A glutamate on one helix of the target, a PIN domain-containing protein from Francisellaceae, sits beside a patch of leucine, isoleucine and phenylalanine side chains. A 63-residue minibinder lays its second and third helices across this site.

Target sequence: MLRKPIILDTCAIAYLFLSDELDTKHQVSDGLLSYIENHGAVILSISFAELECLTRKSYNSLSSLDVNELYSELSKIFEIVDIDTDLWLEAVRLEWDHKDPADRLIVAYAKYYNYPIATSDLKIKSYYSNTII

Starting binder: NDKETLAKFEELTQMELTPETIAIAMIEYRKLIAQAKKDGNKKLLKDIYFSYFWVLKQWNKSQ

Co-folded model of the target and the binder:
């Protein structure tokens, strides 16, 4: 039986697990929760690099976030997918003018496996419509 | 209301997970998520999410 887990991008991680730190009103949908319940979810390791960058650029809201600790906790509940050379090359080769490496990696992975992406990012949604948030 | 939701969450985390109880547990987690969202309790909501997905992970590993 083929599992098609949903890929949680950085915004989905934030809405689920960092809503207090960000003091955000954004919520994930019941549809996303149902999909994860039935199919599972994965996180690409690049999302933790994005979070670390945010802790270094953000004003006070994320300055106390321990990204290593978040990684440790999330790895207990979701598969963390490492980025190999093949994925990097596929990401660079995407016919997409959006230059963000993390978004390109996430979309490349999603396209290869035909997995949905949990994202509110409009650039991703316009290029890869199989999204749930 | 927050105290009641927290008490229900703590009770739920101690439930023994069996083929007979897992569906009940998932329903109860979804009720707690909905209540925490309604109450705006972001700290509790993220704790419930961690627990909810942890239970799903453990259940799927045992299957």
């Amino acid at each position: 039986m083929l599992r098609k887990p949903i890929i949680l991008d950085t915004c989905a991680i934030a809405y689920l697990f960092l809503s207090d730190e960000l003091d955000t009103k954004h919520q994930v949908s019941d549809g996303l929760l149902s999909y994860i319940e039935n199919h599972g979810a994965v996180i690409l390791s690049i999302s933790f690099a994005e979070l670390e960058c945010l802790t270094r650029k953000s004003y006070n809201s994320l300055s106390s976030l321990d990204v290593n600790e978040l990684y440790s906790e999330l790895s207990k509940i979701f598969e963390i997918v490492d980025i190999d050379t093949d994925l990097w090359l596929e990401a660079v080769r995407l016919e997409w003018d959006h230059k963000d490496p993390a978004d390109r990696l996430i979309v490349a992975y999603a396209k290869y496996y035909n997995y949905p992406i949990a994202t509110s990012d409009l650039k991703i949604k316009s290029y890869y419509s199989n999204t749930i948030i | 209301n927050d105290k009641e939701t927290l008490a229900k969450f703590e009770e739920l985390t101690q439930m023994e997970l069996t083929p007979e109880t897992i569906a009940i547990a998932m329903i109860e987690y979804r009720k707690l998520i909905a209540q925490a969202k309604k109450d705006g309790n972001k700290k509790l909501l993220k704790d419930i999410y961690f627990s909810y997905f942890w239970v799903l992970k453990q259940w799927n590993k045992s299957q």

All structures here are modeled, so every effect on binding is a prediction. Each mutant is made from the best binder so far, the incumbent, and replaces it only by outperforming it.

## p.Met26Arg

Met26, on binder helix 2, rests against that glutamate, target Glu37. With arginine here, the mutant roughly matches the incumbent in silico. Arg26 only grazes target Glu37 and Asn38, forming no salt bridge, and binder Arg30 loses its bonds to target Asp30.

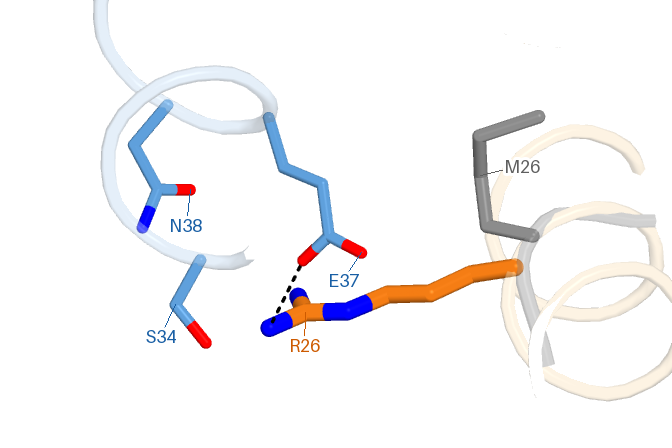
The p.Met26Arg site, with the old side chain gray, the new one orange, and target Ser34, Glu37 and Asn38 blue. Dashes in these pictures mark polar contacts in a single prediction; the text follows the consensus of the predictions, so the two can differ.

## p.Lys42His

Lys42, on binder helix 3, touches target Ser19 and Asp20, pairs with Asp23 and hydrogen-bonds to the Thr24 backbone. Histidine makes little difference in silico. It keeps only the Ser19 and Asp20 contacts, suggesting that the lysine's polar bonds add little.

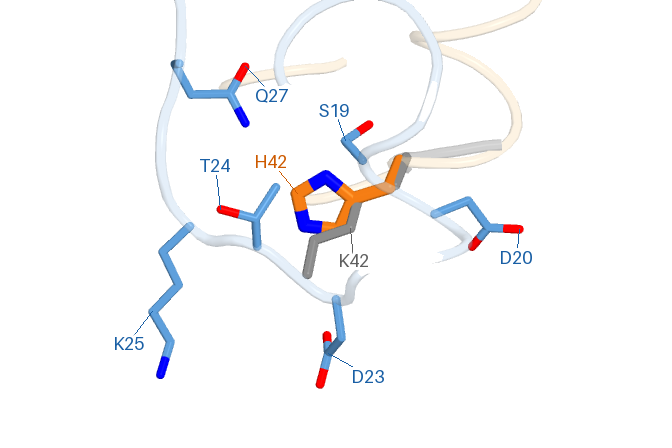
Mutation p.Lys42His near target Ser19, Asp20, Asp23 and Thr24.

## p.Phe53Arg

Binder Phe53, on helix 3, nestles among target Leu16, Phe17, Ile36, Ile77 and Phe78. The arginine mutant underperforms severely in silico. No reliable pose emerges, plausibly because this nonpolar pocket cannot compensate a buried charge.

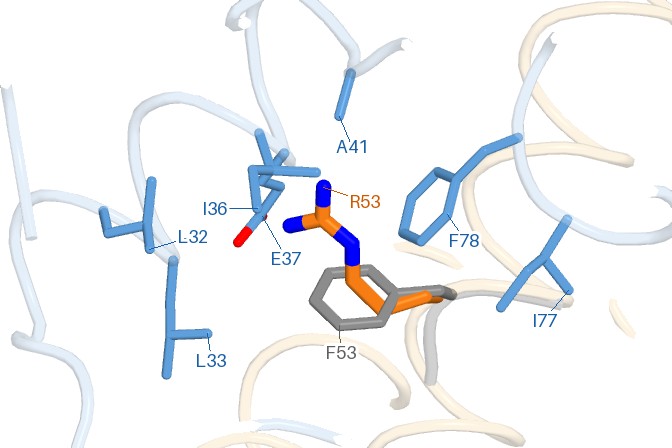
Mutation p.Phe53Arg, laid onto the incumbent's pose, near target Ile36, Ile77 and Phe78.

## p.Leu56Phe

A turn further along, binder Leu56 leans on target Glu37. In silico, phenylalanine underperforms by a wide margin. The ring still meets Glu37, but binder Arg30 loses its bonds to target Asp30 and Ser34. The added bulk may disturb how the helices sit.

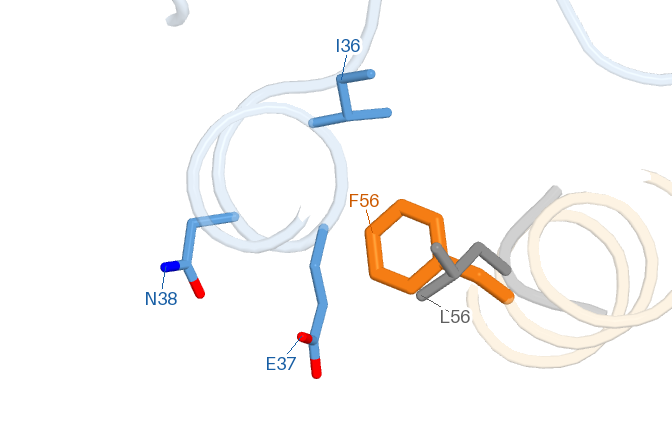
Mutation p.Leu56Phe beside target Ile36, Glu37 and Asn38.

## p.Leu45Tyr

Leu45, on binder helix 3, just brushes target Gln27. The tyrosine mutant greatly underperforms in silico. Its ring skims target Tyr15, Leu16 and Ser19, while helix 2 loses links to target Val28, Asp30 and Leu33, perhaps displaced by the larger side chain.

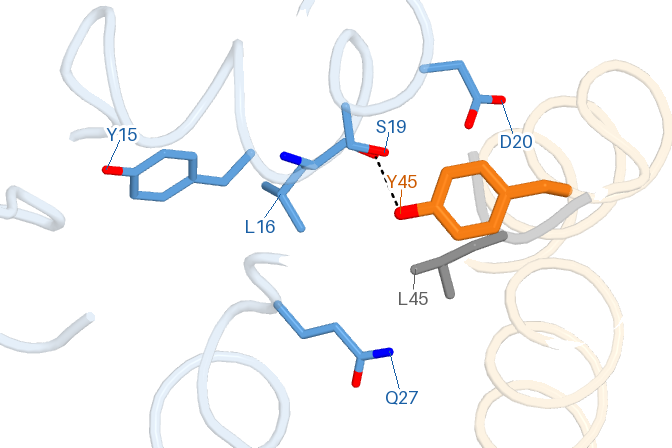
Mutation p.Leu45Tyr with target Tyr15, Leu16, Ser19 and Gln27.

## p.Tyr49Leu

Binder Tyr49, midway along helix 3, spans target Leu16, Phe17 and Leu33. Leucine underperforms it in silico. Only the Leu16 contact survives, and binder Phe50 leaves target Phe17 and Leu74. Hydrophobicity without the ring's reach seems insufficient.

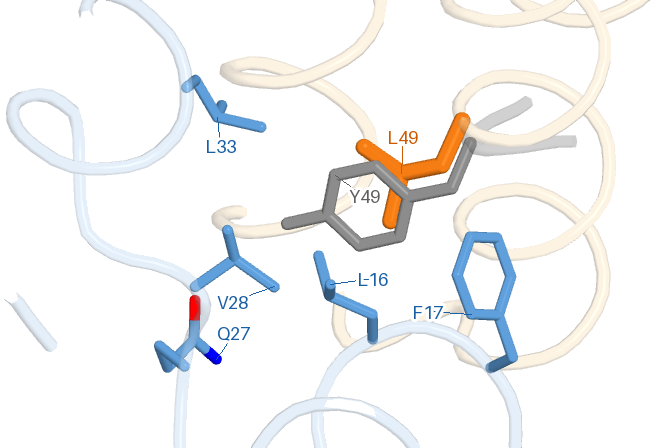
Mutation p.Tyr49Leu facing target Leu16, Phe17 and Leu33.

## p.Arg30Leu

From helix 2, binder Arg30 forms salt bridges with target Asp30 and Glu37, hydrogen-bonds to Ser34 and the Asp30 backbone, and lies along Leu33. With leucine, the design underperforms heavily in silico. The short, nonpolar replacement scarcely reaches target Leu33 and Glu37, and the lost polar network is the likely cost.

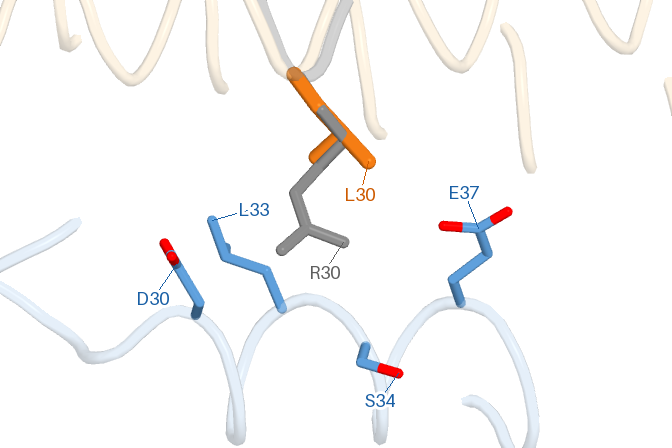
Mutation p.Arg30Leu opposite target Asp30, Leu33, Ser34 and Glu37.

## p.Ala34Lys

Ala34, on binder helix 2, has no lasting contact with the target. Mutant and incumbent come out about level in silico. Lysine finds no partner either, which probably explains the tolerance.

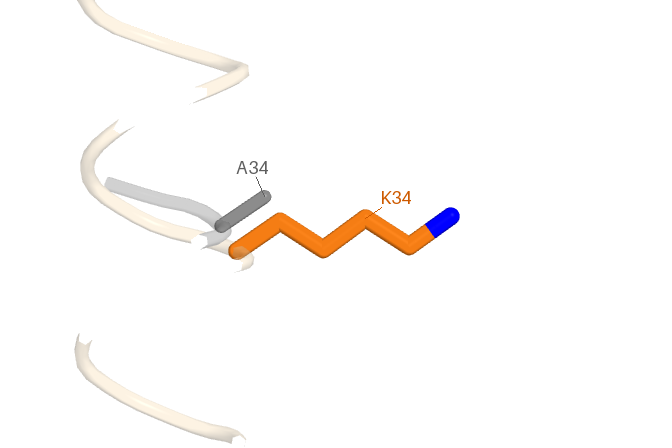
Mutation p.Ala34Lys, with no target residue close enough to draw.

## p.Arg30Met

Methionine replaces binder Arg30, the link to target Asp30, Leu33, Ser34 and Glu37. This mutant underperforms in silico, though less than the leucine one. Its flexible chain retains the packing against Leu33, apparently imitating arginine's stem without supplying the charged tip.

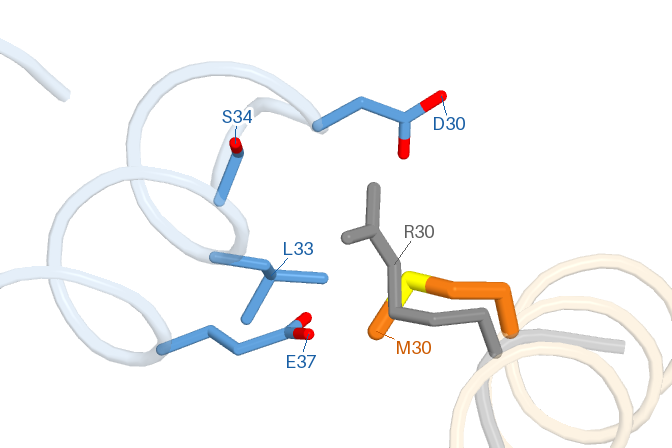
Mutation p.Arg30Met with target Asp30, Leu33, Ser34 and Glu37.

## p.Arg30Gln

Glutamine puts a neutral amide where binder Arg30 bridges target Asp30 and Glu37. It underperforms sharply in silico. Its sole contact is a hydrogen bond to Glu37, so polarity appears a poor substitute for length and charge together.

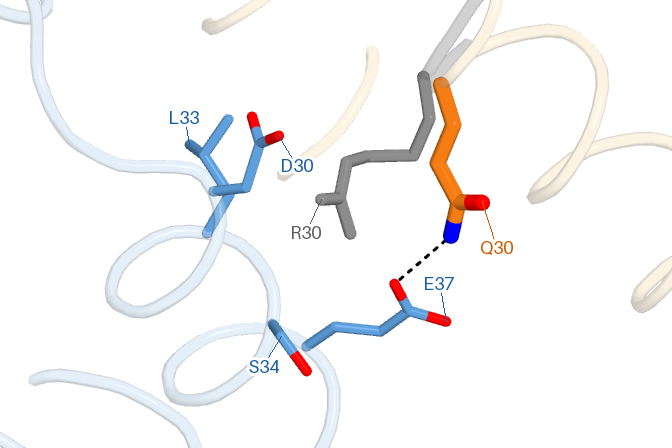
Mutation p.Arg30Gln near target Asp30, Leu33, Ser34 and Glu37.

## p.Phe50Trp

Binder Phe50, on helix 3, lies against target Phe17, Glu73, Leu74 and Ile77. The tryptophan mutant outperforms in silico and becomes the incumbent. The indole keeps those neighbors and reaches target Leu70, probably filling the hollow more completely, although binder Phe53 gives up target Ile77.

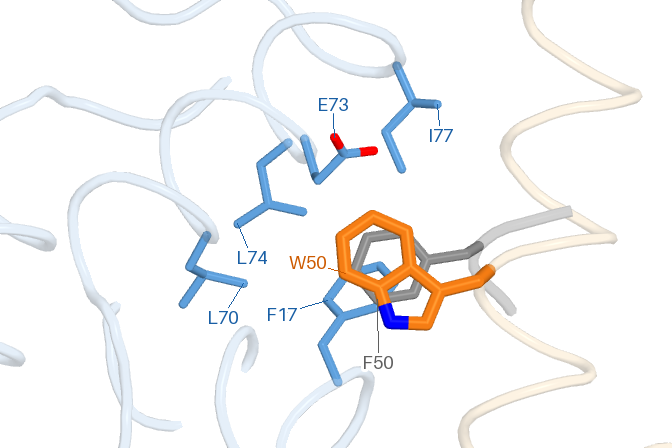
Mutation p.Phe50Trp among target Phe17, Leu70, Glu73, Leu74 and Ile77.

## p.Met26Arg alongside Trp50

In the new incumbent, binder Met26 only grazes target Glu37. Here the arginine mutant underperforms in silico. Arg26 hydrogen-bonds to the Glu37 backbone, while binder Arg30 loses its bonds to target Asp30. The same loss is tolerated in the starting design, so it does not explain the difference.

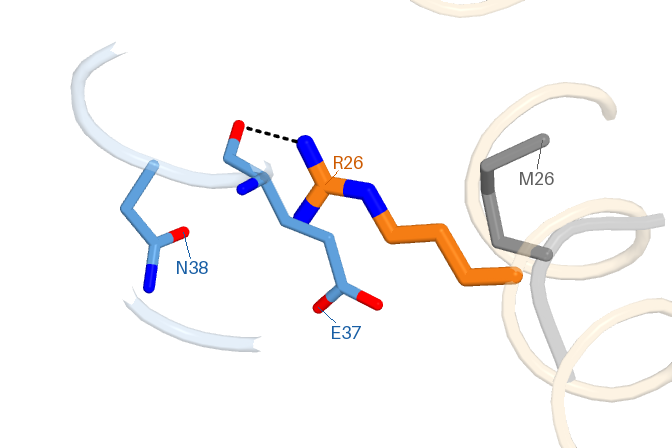
Mutation p.Met26Arg beside target Glu37 and Asn38.

## p.Leu56Val

Valine shortens binder Leu56, which rests on target Glu37. In silico this mutant outperforms the incumbent, and Val56 is carried forward with Trp50. Valine touches target Ile36 as well as Glu37. Binder Phe53 gains target Leu33, binder Lys57 gains target Lys76, and binder Trp59 hydrogen-bonds to the Glu37 backbone. A compact side chain plausibly lets the end of helix 3 settle closer.

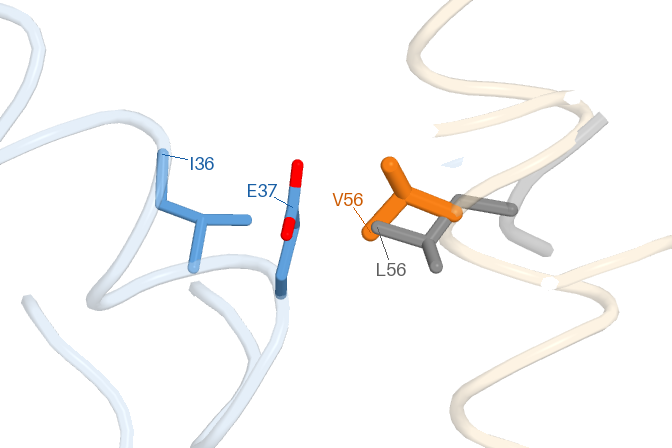
Mutation p.Leu56Val against target Ile36 and Glu37.

## p.Lys43Tyr

Early in helix 3, binder Lys43 makes glancing contact with target Asp20. Tyrosine leaves performance in silico essentially unchanged. Its ring settles on Asp20 while binder Lys42 loses packing against target Asp20 and Asp23, possibly an even trade.

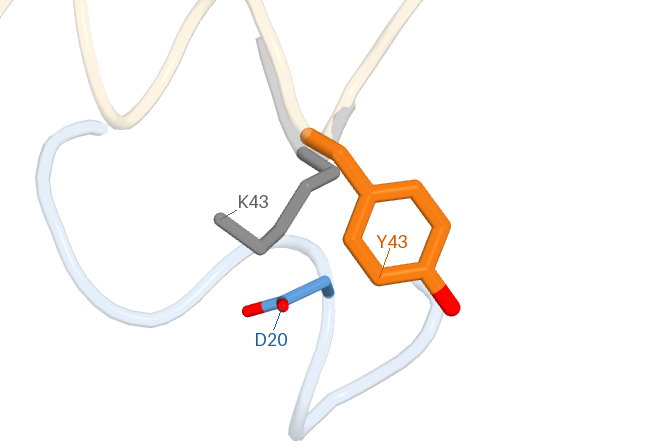
Mutation p.Lys43Tyr next to target Asp20.

## p.Trp54Ile

Binder Trp54, on helix 3, contacts target Ile77. The isoleucine mutant is on a par with the incumbent in silico. It hardly reaches Ile77, which suggests that a large ring is dispensable here.

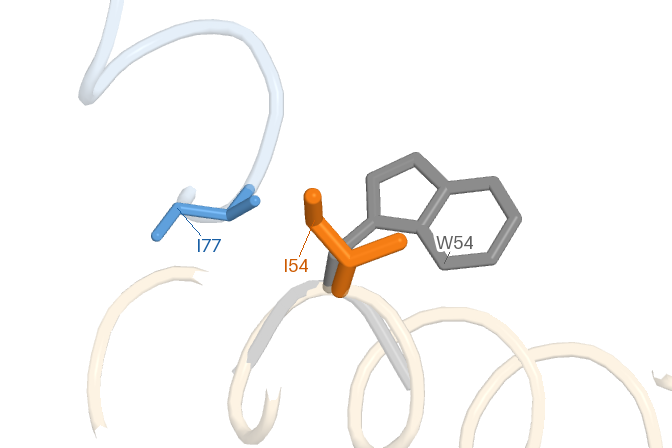
Mutation p.Trp54Ile near target Ile77.

## p.Val56His

Binder Val56 fits against target Ile36 and Glu37. Histidine underperforms it markedly in silico. Although it hydrogen-bonds to the Glu37 backbone, the contacts gained with valine disappear. As with phenylalanine, a ring seems too bulky for this spot.

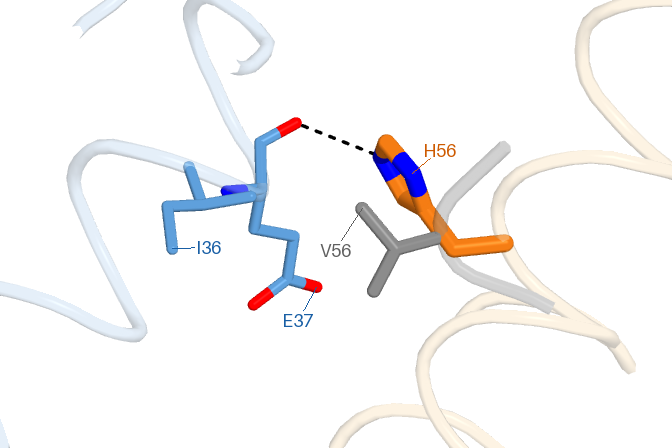
Mutation p.Val56His with target Ile36 and Glu37.

## p.Tyr49Glu

Binder Tyr49 now covers target Leu16 and Leu33. In silico, the glutamate mutant underperforms by a long way. It merely brushes Leu16, and helix 2 loses hydrogen bonds to target Asp30 and Ser34. A carboxylate probably pays to shed water beside these leucines while offering little packing.

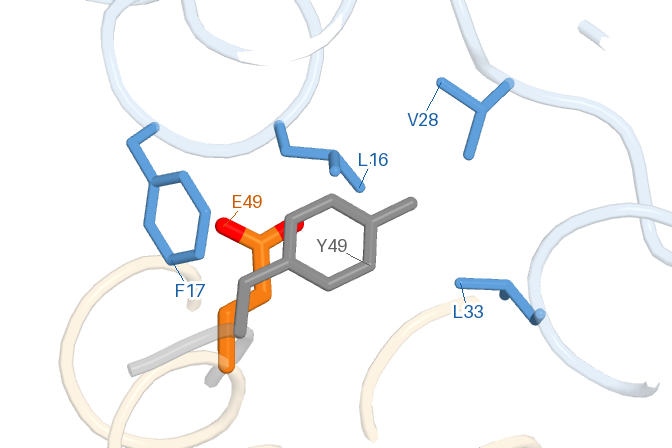
Mutation p.Tyr49Glu facing target Leu16, Phe17, Val28 and Leu33.

## p.Lys42Thr

Binder Lys42 still touches target Ser19 and Asp20 and pairs with Asp23. Threonine performs about equally in silico. It makes only faint contact with target Ser19, Asp20 and Thr24, again implying that the salt bridge is optional, perhaps because water competes for it.

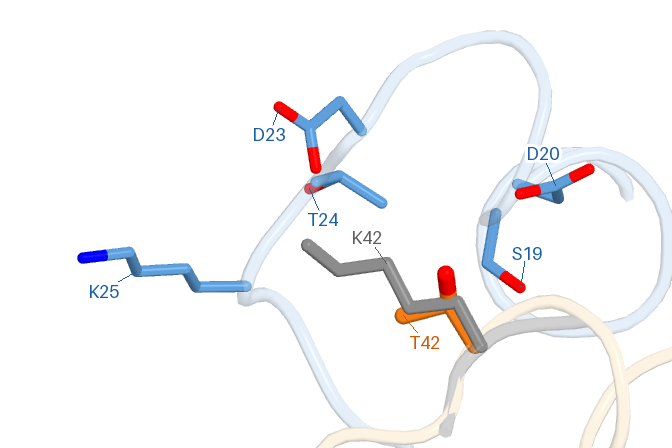
Mutation p.Lys42Thr near target Ser19, Asp20, Asp23 and Thr24.

## p.Tyr52Asp

On helix 3, binder Tyr52 lies against target Leu33 and Glu37 and hydrogen-bonds to the latter. The aspartate mutant underperforms drastically in silico. Its negative charge sits close to Glu37, the pose shifts, and binder Arg30 parts from target Asp30. Repulsion and loss of the ring may both contribute.

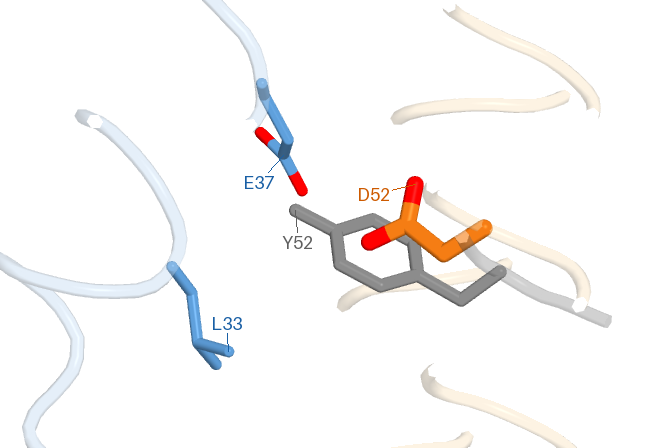
Mutation p.Tyr52Asp beside target Leu33 and Glu37.

## What the target wants

The best design is p.Phe50Trp + p.Leu56Val, which far outperforms the starting binder in silico and has a confidently predicted interface.

Final binder: NDKETLAKFEELTQMELTPETIAIAMIEYRKLIAQAKKDGNKKLLKDIYWSYFWVVKQWNKSQ

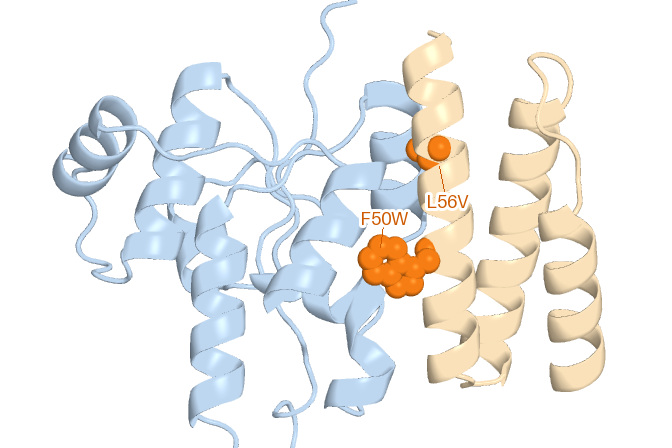
The final complex, with the target pale blue, the binder pale orange, and binder Trp50 and Val56 as orange spheres.

The predictions favor an aromatic face on binder helix 3, set against the target's nonpolar patch: Tyr49 over target Leu16 and Leu33, Phe53 in the pocket around target Phe17, Ile36 and Phe78, and Trp50 extending to target Leu70. Around target Glu37, they favor a long, positive Arg30 that also reaches target Asp30, a hydrogen-bonding ring at Tyr52, and a small, branched Val56.

They disfavor arginine at binder position 53, acidic residues at 49 and 52, shorter neutral residues at 30, and rings at 45 and 56. Arginine at 26 brings no predicted benefit, while positions 34, 42, 43 and 54 tolerate the replacements tried without gaining from them.